# Substitutions in a nanobody directed at a CoA-binding protein

The target was a CoA-binding protein from the Bacteroidota/Chlorobiota group.

Target sequence: MGMKDILEKVNTIAVIGFSGDSNRPSNIIGKYLSEKGYKVYGVNPNLWRKKVDDVNIVKRISKLPEKIDLFNIFRNPEFLPEVVQEIAALPYKPHAIWTQLGVINAKAKAFAEENGIKYIEDECIYLIHRNEFK

Starting nanobody, numbered sequentially: QVQLQESGGGLVQAGGSLRLSCAASRSIDIYYTMNWYRQPPGMQRELVATILVGDLTNYADSVKGRFTISRDRARNTVYLQMNSLKPEDTGVYYCNANKVKAGWDSGESYWGQGTQVTVSS

Predicted complex (target, then binder):
Amino acid sequence: MGMKDILEKVNTIAVIGFSGDSNRPSNIIGKYLSEKGYKVYGVNPNLWRKKVDDVNIVKRISKLPEKIDLFNIFRNPEFLPEVVQEIAALPYKPHAIWTQLGVINAKAKAFAEENGIKYIEDECIYLIHRNEFK
Amino acid sequence: QVQLQESGGGLVQAGGSLRLSCAASRSIDIYYTMNWYRQPPGMQRELVATILVGDLTNYADSVKGRFTISRDRARNTVYLQMNSLKPEDTGVYYCNANKVKAGWDSGESYWGQGTQVTVSS
């Protein structure tokens, strides 16, 4: 199942590392996805607002109020094993984990794949969406 | 290390246009977000425009429809086209580069020295 197929199947996206600052890619790309019709959550332990534009904010992955089809990750790569472990501990499996350009961690990727989770690494979801959907 | 150099500032009458340039000392690849900030007289620096990979852009509300950020990867240069200038656009304009991988995590940040824009009424 390719990246286009994943983007056609998913409805809910959690942006891990979402920023309230409009100069950060996680904010800009989260907004893009929301504008394209996905239901977008932002996960940020330090953001006090419950909503930024149309993106709903929670402090932890465990606080997401519904099943998440896709986790899009904008975090320092050293934290990826912890993040992937949190996702793997959910009572369901997402369709994919998708890490942004430069977010590369072989241990996290191996762990996700060992737990049967599709793992897209080092790809910009905006570029793929724009290119595949005109 | 990335060194950034702004140019193109100056004095212009209200309603006029200016094009700012920001030259980078090395390749601005897909791993950097490029920004323009401005610092009005006596005020804090504020974000004006952002461009990231695939030329996805974002603008401050105060400049939407008047300013356009763009880049030329072959020349390692980012531009800010400023049209319909107003006196409140007066300030020092700074070019800034950030790594794209960070969300709310801190990333490397590089700043130019700034270029003065003065819009007379």
């Amino acid at each position: 199942m390719g990246m286009k197929d994943i983007l056609e199947k998913v409805n809910t996206i959690a942006v891990i590392g979402f920023s309230g600052d409009s100069n950060r890619p996680s904010n800009i790309i989260g907004k893009y996805l929301s504008e394209k019709g996905y239901k977008v959550y932002g996960v940020n332990p330090n953001l006090w607002r419950k909503k930024v534009d149309d993106v709903n904010i929670v402090k932890r992955i465990s606080k997401l109020p519904e099943k998440i089809d896709l986790f899009n990750i904008f975090r320092n790569p050293e934290f990826l094993p912890e993040v992937v472990q949190e996702i793997a501990a959910l009572p369901y499996k997402p369709h994919a984990i998708w890490t942004q350009l430069g977010v590369i961690n072989a241990k996290a990727k191996a762990f996700a794949e060992e737990n049967g989770i599709k793992y897209i690494e080092d790809e910009c979801i905006y570029l793929i969406h724009r290119n595949e959907f005109k | 290390q990335v060194q950034l150099q702004e140019s193109g500032g100056g004095l212009v009458q209200a309603g006029g246009s200016l094009r700012l340039s920001c030259a980078a000392s090395r390749s601005i690849d897909i791993y950097y977000t490029m920004n323009w900030y401005r610092q009005p007289p006596g005020m804090q620096r504020e974000l004006v425009a952002t461009i990231l990979v695939g030329d996805l852009t974002n603008y401050a509300d105060s400049v939407k429809g008047r300013f356009t950020i763009s880049r030329d990867r072959a020349r390692n240069t980012v531009y800010l086209q400023m049209n319909s200038l107003k006196p409140e656009d007066t300030g020092v304009y700074y070019c800034n580069a950030n790594k794209v991988k960070a969300g709310w995590d801190s990333g490397e940040s590089y700043w130019g020295q700034g270029t003065q824009v003065t819009v007379s009424s």

All structures and binding effects here were model predictions, and experiments might show something different.

1. In the presence of G103->N, predicted binding appeared essentially unaffected. This CDR3 glycine had only grazed the target, whereas asparagine hydrogen-bonded to target R24. Binder W104 lost its contacts with target G17, which may have offset the gain. The starting design remained the current lead.

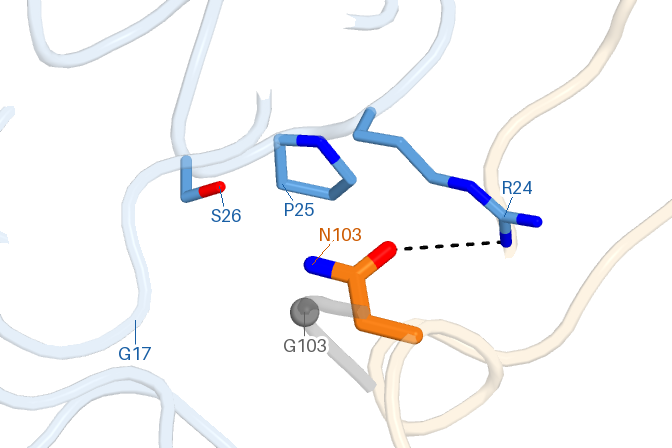
G103->N near target G17, R24, P25 and S26 (blue), with the old residue gray, the new one orange, and the old binder laid onto the new pose. Throughout, dashed lines are the polar contacts of just the one model drawn; the discussion ignores those that don't recur across predictions.

2. In the T50->N variant, the modelled interaction was weakened. The CDR2 threonine had rested against target I28, while asparagine instead hydrogen-bonded to the backbone of target N23. The polar bond apparently did not repay the lost nonpolar contact, and threonine stayed.

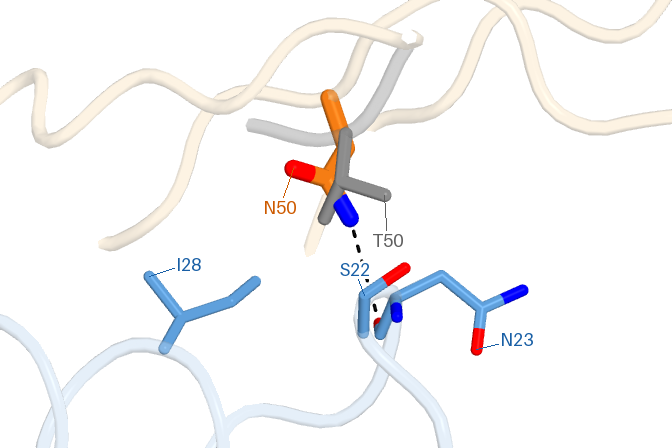
T50->N with target S22, N23 and I28.

3. Relative to the current lead, Y31->I gave a roughly equivalent predicted binder and was not kept. The CDR1 tyrosine had touched target L101 and G102 and hydrogen-bonded to target D122. Isoleucine made no lasting contact, suggesting that these interactions were dispensable.

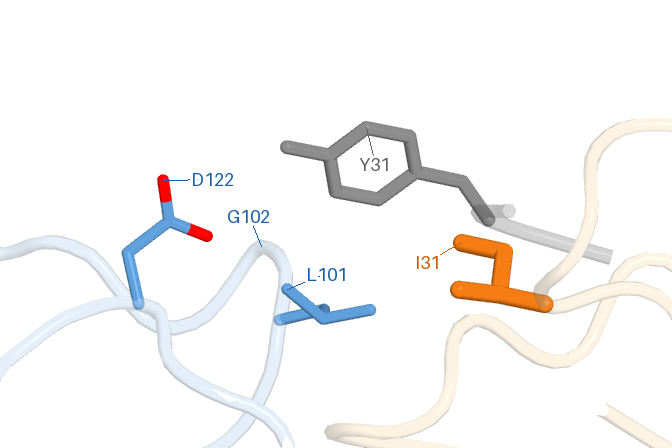
Y31->I with target L101, G102 and D122.

4. With K101->R present, computed binding appeared little changed. Arginine kept the CDR3 lysine's positive charge and its contact with target G102, and also reached target P77. The added contact brought no clear benefit, so lysine remained.

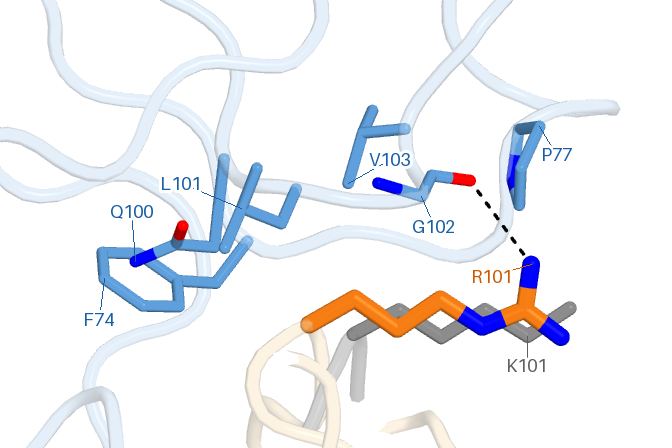
K101->R with target F74, P77, L101 and G102.

5. In the N98->H variant, the predicted interaction was preserved. The CDR3 asparagine had brushed target N23, whereas the larger histidine lay against target R24. Gains and losses elsewhere, including loss of the salt bridge from binder D105 to target R75, may have balanced out. The lead was unchanged.

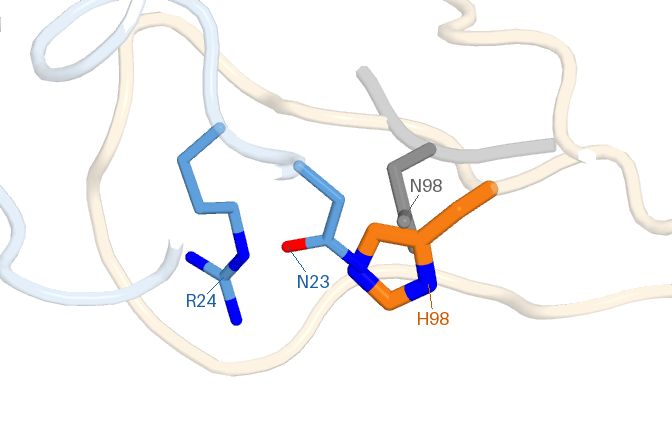
N98->H with target N23 and R24.

6. Compared with the current lead, L52->P + L56->P made a far poorer predicted binder and was discarded. Between them, these CDR2 leucines had covered a hydrophobic patch of target P25, I28, I29 and Y126. The variant could not be placed reliably on the target. Proline has less reach and restricts the backbone, so either substitution could have spoiled the fit.

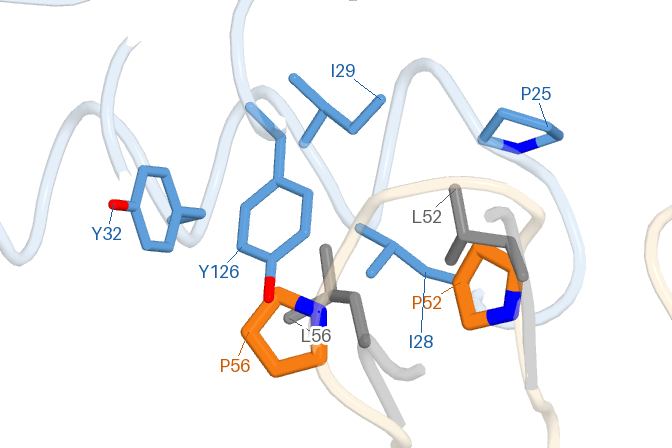
L52->P + L56->P, laid onto the earlier design's pose, with target P25, I28, I29, Y32 and Y126.

7. In the presence of T33->Y, predicted binding appeared enhanced. The CDR1 threonine had scarcely reached target N23 and P25, but tyrosine settled against P25. Aromatic rings pair well with proline, which plausibly explained the gain. The pose also shifted, bringing binder L56 against target Y32 and separating binder Y31 and K101 from target G102. This variant became the current lead.

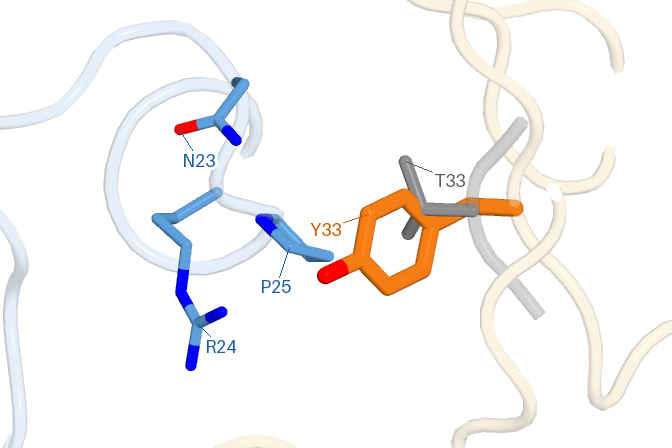
T33->Y with target N23, R24 and P25.

8. In the Y31->M + N35->R variant, the modelled interaction was greatly weakened, and neither CDR1 substitution was kept. Methionine still touched target L101 but lost the hydrogen bond to target D122. Arginine bonded to target N23, which asparagine had only skimmed, yet brought its positive charge near target R24. Repulsion was a plausible cause, although neither substitution was tested alone.

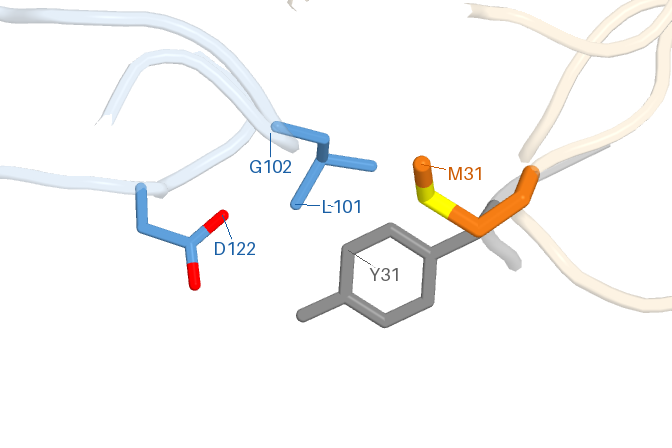
Y31->M with target L101, G102 and D122.

9. Relative to the current lead, W104->Y produced a comparable predicted binder. In the shifted pose, this CDR3 tryptophan had contacted target R24, P25, F74, Q100 and L101. Tyrosine lay against target R75 instead, and binder A102 gained a backbone hydrogen bond with target N76. The loop seemed to have found an equally useful arrangement, and tryptophan stayed.

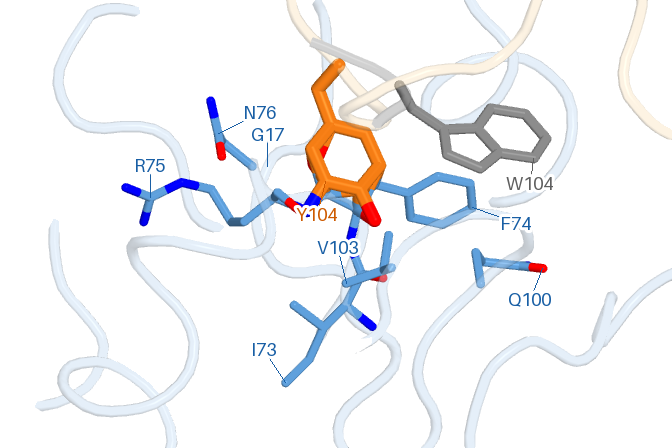
W104->Y with target F74, R75, N76 and Q100.

10. With T50->R present, computed binding appeared sharply diminished, and no dependable pose emerged. A long, charged side chain probably fitted badly where threonine had met target I28. Together with step 2, this suggested a need for a compact residue with some nonpolar surface. Threonine was retained.

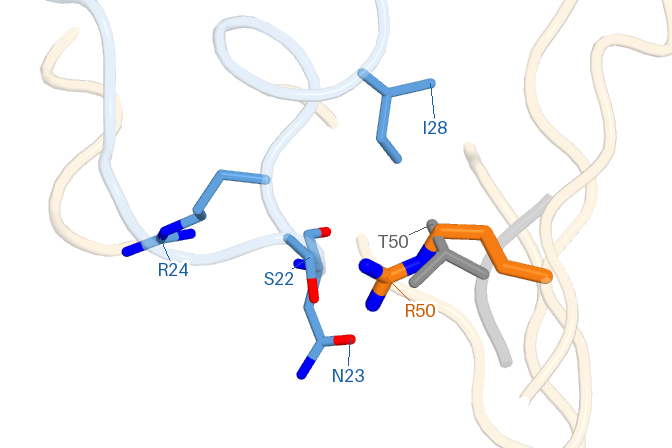
T50->R with target S22, N23, R24 and I28.

11. In the L56->T variant, the predicted interaction was severely weakened, leaving the binder's placement uncertain. Leucine had spanned target I28, I29, Y32 and Y126, a hydrophobic surface that the shorter, more polar threonine presumably could not cover. The lead kept leucine.

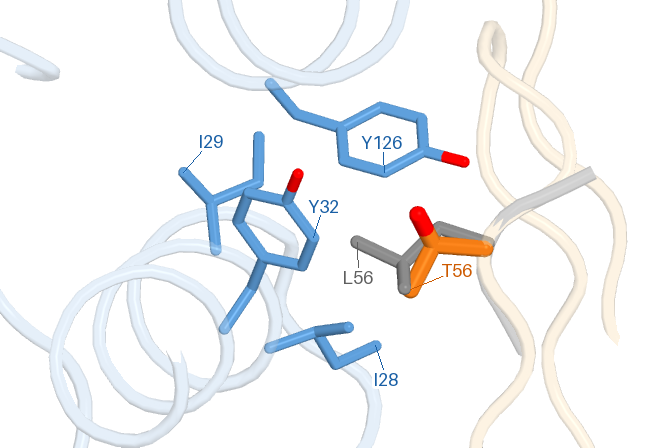
L56->T, laid onto the earlier design's pose, with target I28, I29, Y32 and Y126.

12. Compared with the current lead, G103->M made a better predicted binder and was carried forward. Glycine had made only glancing contact with target P77. Methionine reached target P25 and F74, while binder W104 gained contacts with target R75 and P77. Unlike the asparagine of step 1, it offered a flexible hydrophobic chain, which probably suited these nonpolar rings.

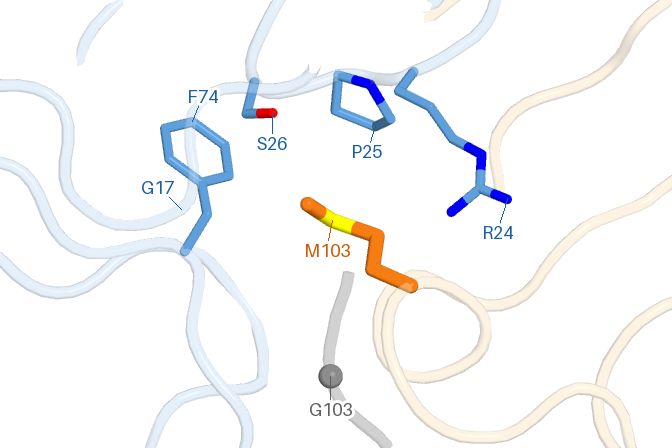
G103->M with target R24, P25 and F74, the old binder laid onto the new pose.

13. In the presence of V53->I, modelled binding appeared diminished, so valine stayed. The larger CDR2 side chain traded target C124 for target L127. Binder Y31 lost its contact with target L101, although CDR3 gained contacts. These mixed changes did not clearly explain the decline.

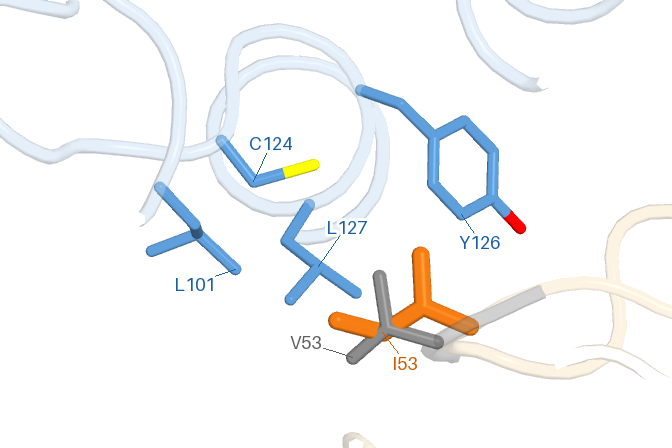
V53->I with target L101, C124, Y126 and L127.

14. In the W104->Y variant of the lead that now carried M103, the predicted interaction was weakened. Tyrosine kept tryptophan's contacts with target R75, N76 and P77 but missed target V103, and it was not adopted. The contrast with step 9 suggested that the cost of a smaller ring depended on how the loop sat.

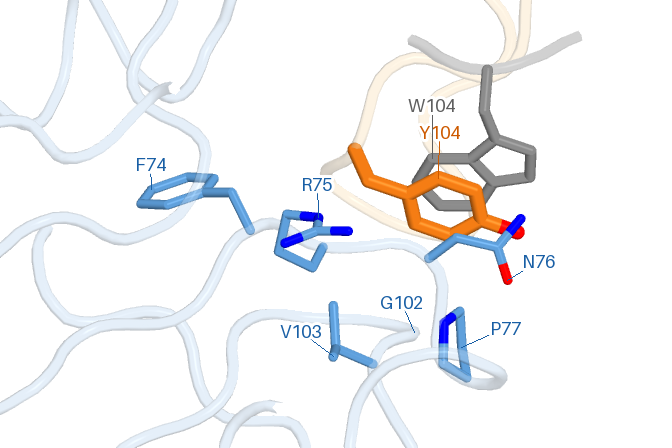
W104->Y with target R75, N76, P77 and V103, the old binder laid onto the new pose.

15. Relative to the current lead, Y33->Q + W104->V gave a much poorer predicted binder and was set aside. Glutamine exchanged the ring contact with target P25 for a hydrogen bond to the backbone of target N23. Valine still met target R75 but lost N76, P77 and V103. Removing either aromatic ring could have contributed.

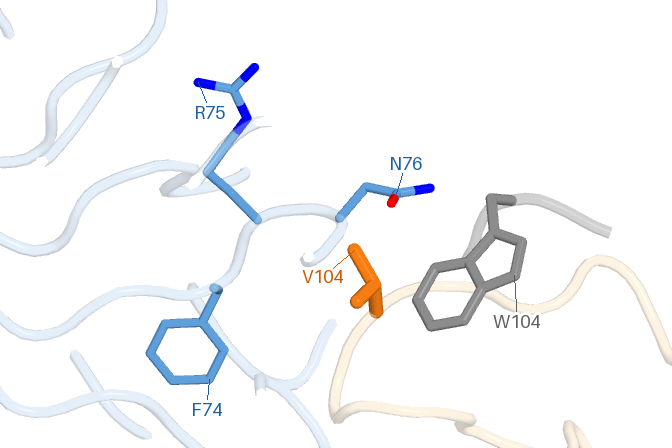
W104->V with target F74, R75 and N76, the old binder laid onto the new pose.

16. In the presence of Y31->F + W104->Y, computed binding appeared enhanced, and both substitutions entered the lead. Phenylalanine, lacking tyrosine's hydroxyl, lost the bond to target D122 and made no stable target contact. Its neighbor, binder Y32, now met target P25 and L101 and hydrogen-bonded to target Q100. Binder Y104 touched target N76 and P77, while binder M103 left target F74. Because W104->Y alone had been unfavorable in step 14, the gain appeared to require Y31->F, perhaps because it freed CDR1 to engage through Y32.

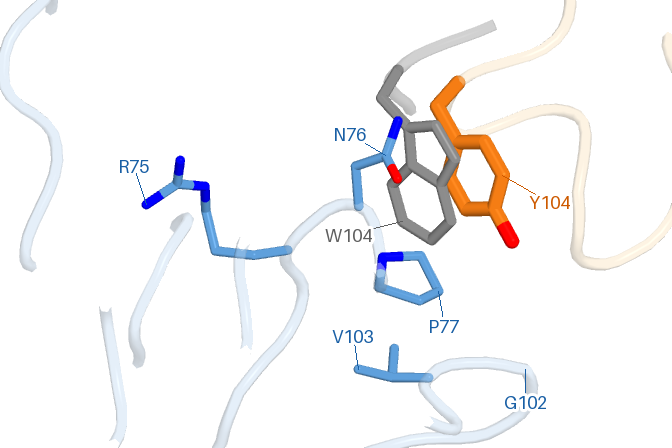
W104->Y with target R75, N76, P77, G102 and V103.

17. In the Y33->Q variant, the predicted interaction was greatly weakened. Glutamine again gave up target P25 for the backbone of target N23. Binder Y32 also lost target Q100 and L101, and binder L47 lost target S22. The ring at position 33 therefore seemed to support the surrounding interface, and it was retained.

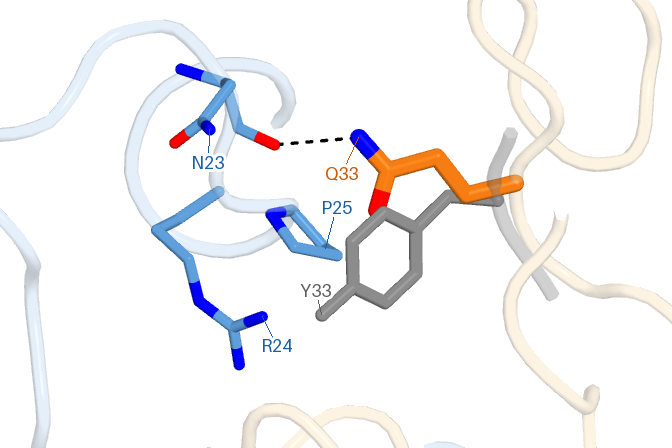
Y33->Q with target N23, R24 and P25.

The best design was the lead from step 16, carrying Y31->F + T33->Y + G103->M + W104->Y. It was predicted to bind far better than the starting nanobody, and its interface was modelled with confidence.

Final sequence: QVQLQESGGGLVQAGGSLRLSCAASRSIDIFYYMNWYRQPPGMQRELVATILVGDLTNYADSVKGRFTISRDRARNTVYLQMNSLKPEDTGVYYCNANKVKAMYDSGESYWGQGTQVTVSS

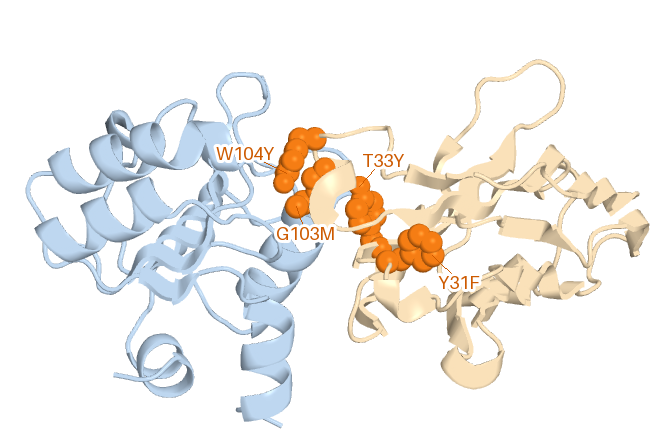
The final complex, with the target pale blue, the binder pale orange, and side chains that differ from the start as orange spheres.

The predictions favored a binder that covered the hydrophobic surface around target P25, I28, I29, Y32 and Y126. On the binder, this meant an aromatic ring at 33, a compact threonine at 50, valine rather than isoleucine at 53, and leucines at 52 and 56, although 52 was never changed alone. Hydrogen bonds from binder Y37, N58 and the G54 backbone accompanied this core, but their importance was untested.

Elsewhere on the binder, the predictions favored methionine at 103, though it had no steady contact in the final model, and an aromatic residue at 104 beside target N76 and P77. Tyrosine at 104 was part of an improvement only alongside F31, when binder Y32 engaged target P25, Q100 and L101. The predictions disfavored paired prolines in CDR2, arginine at 50 and possibly at 35 near target R24, and trading nonpolar contact with target P25 or I28 for a hydrogen bond to target N23.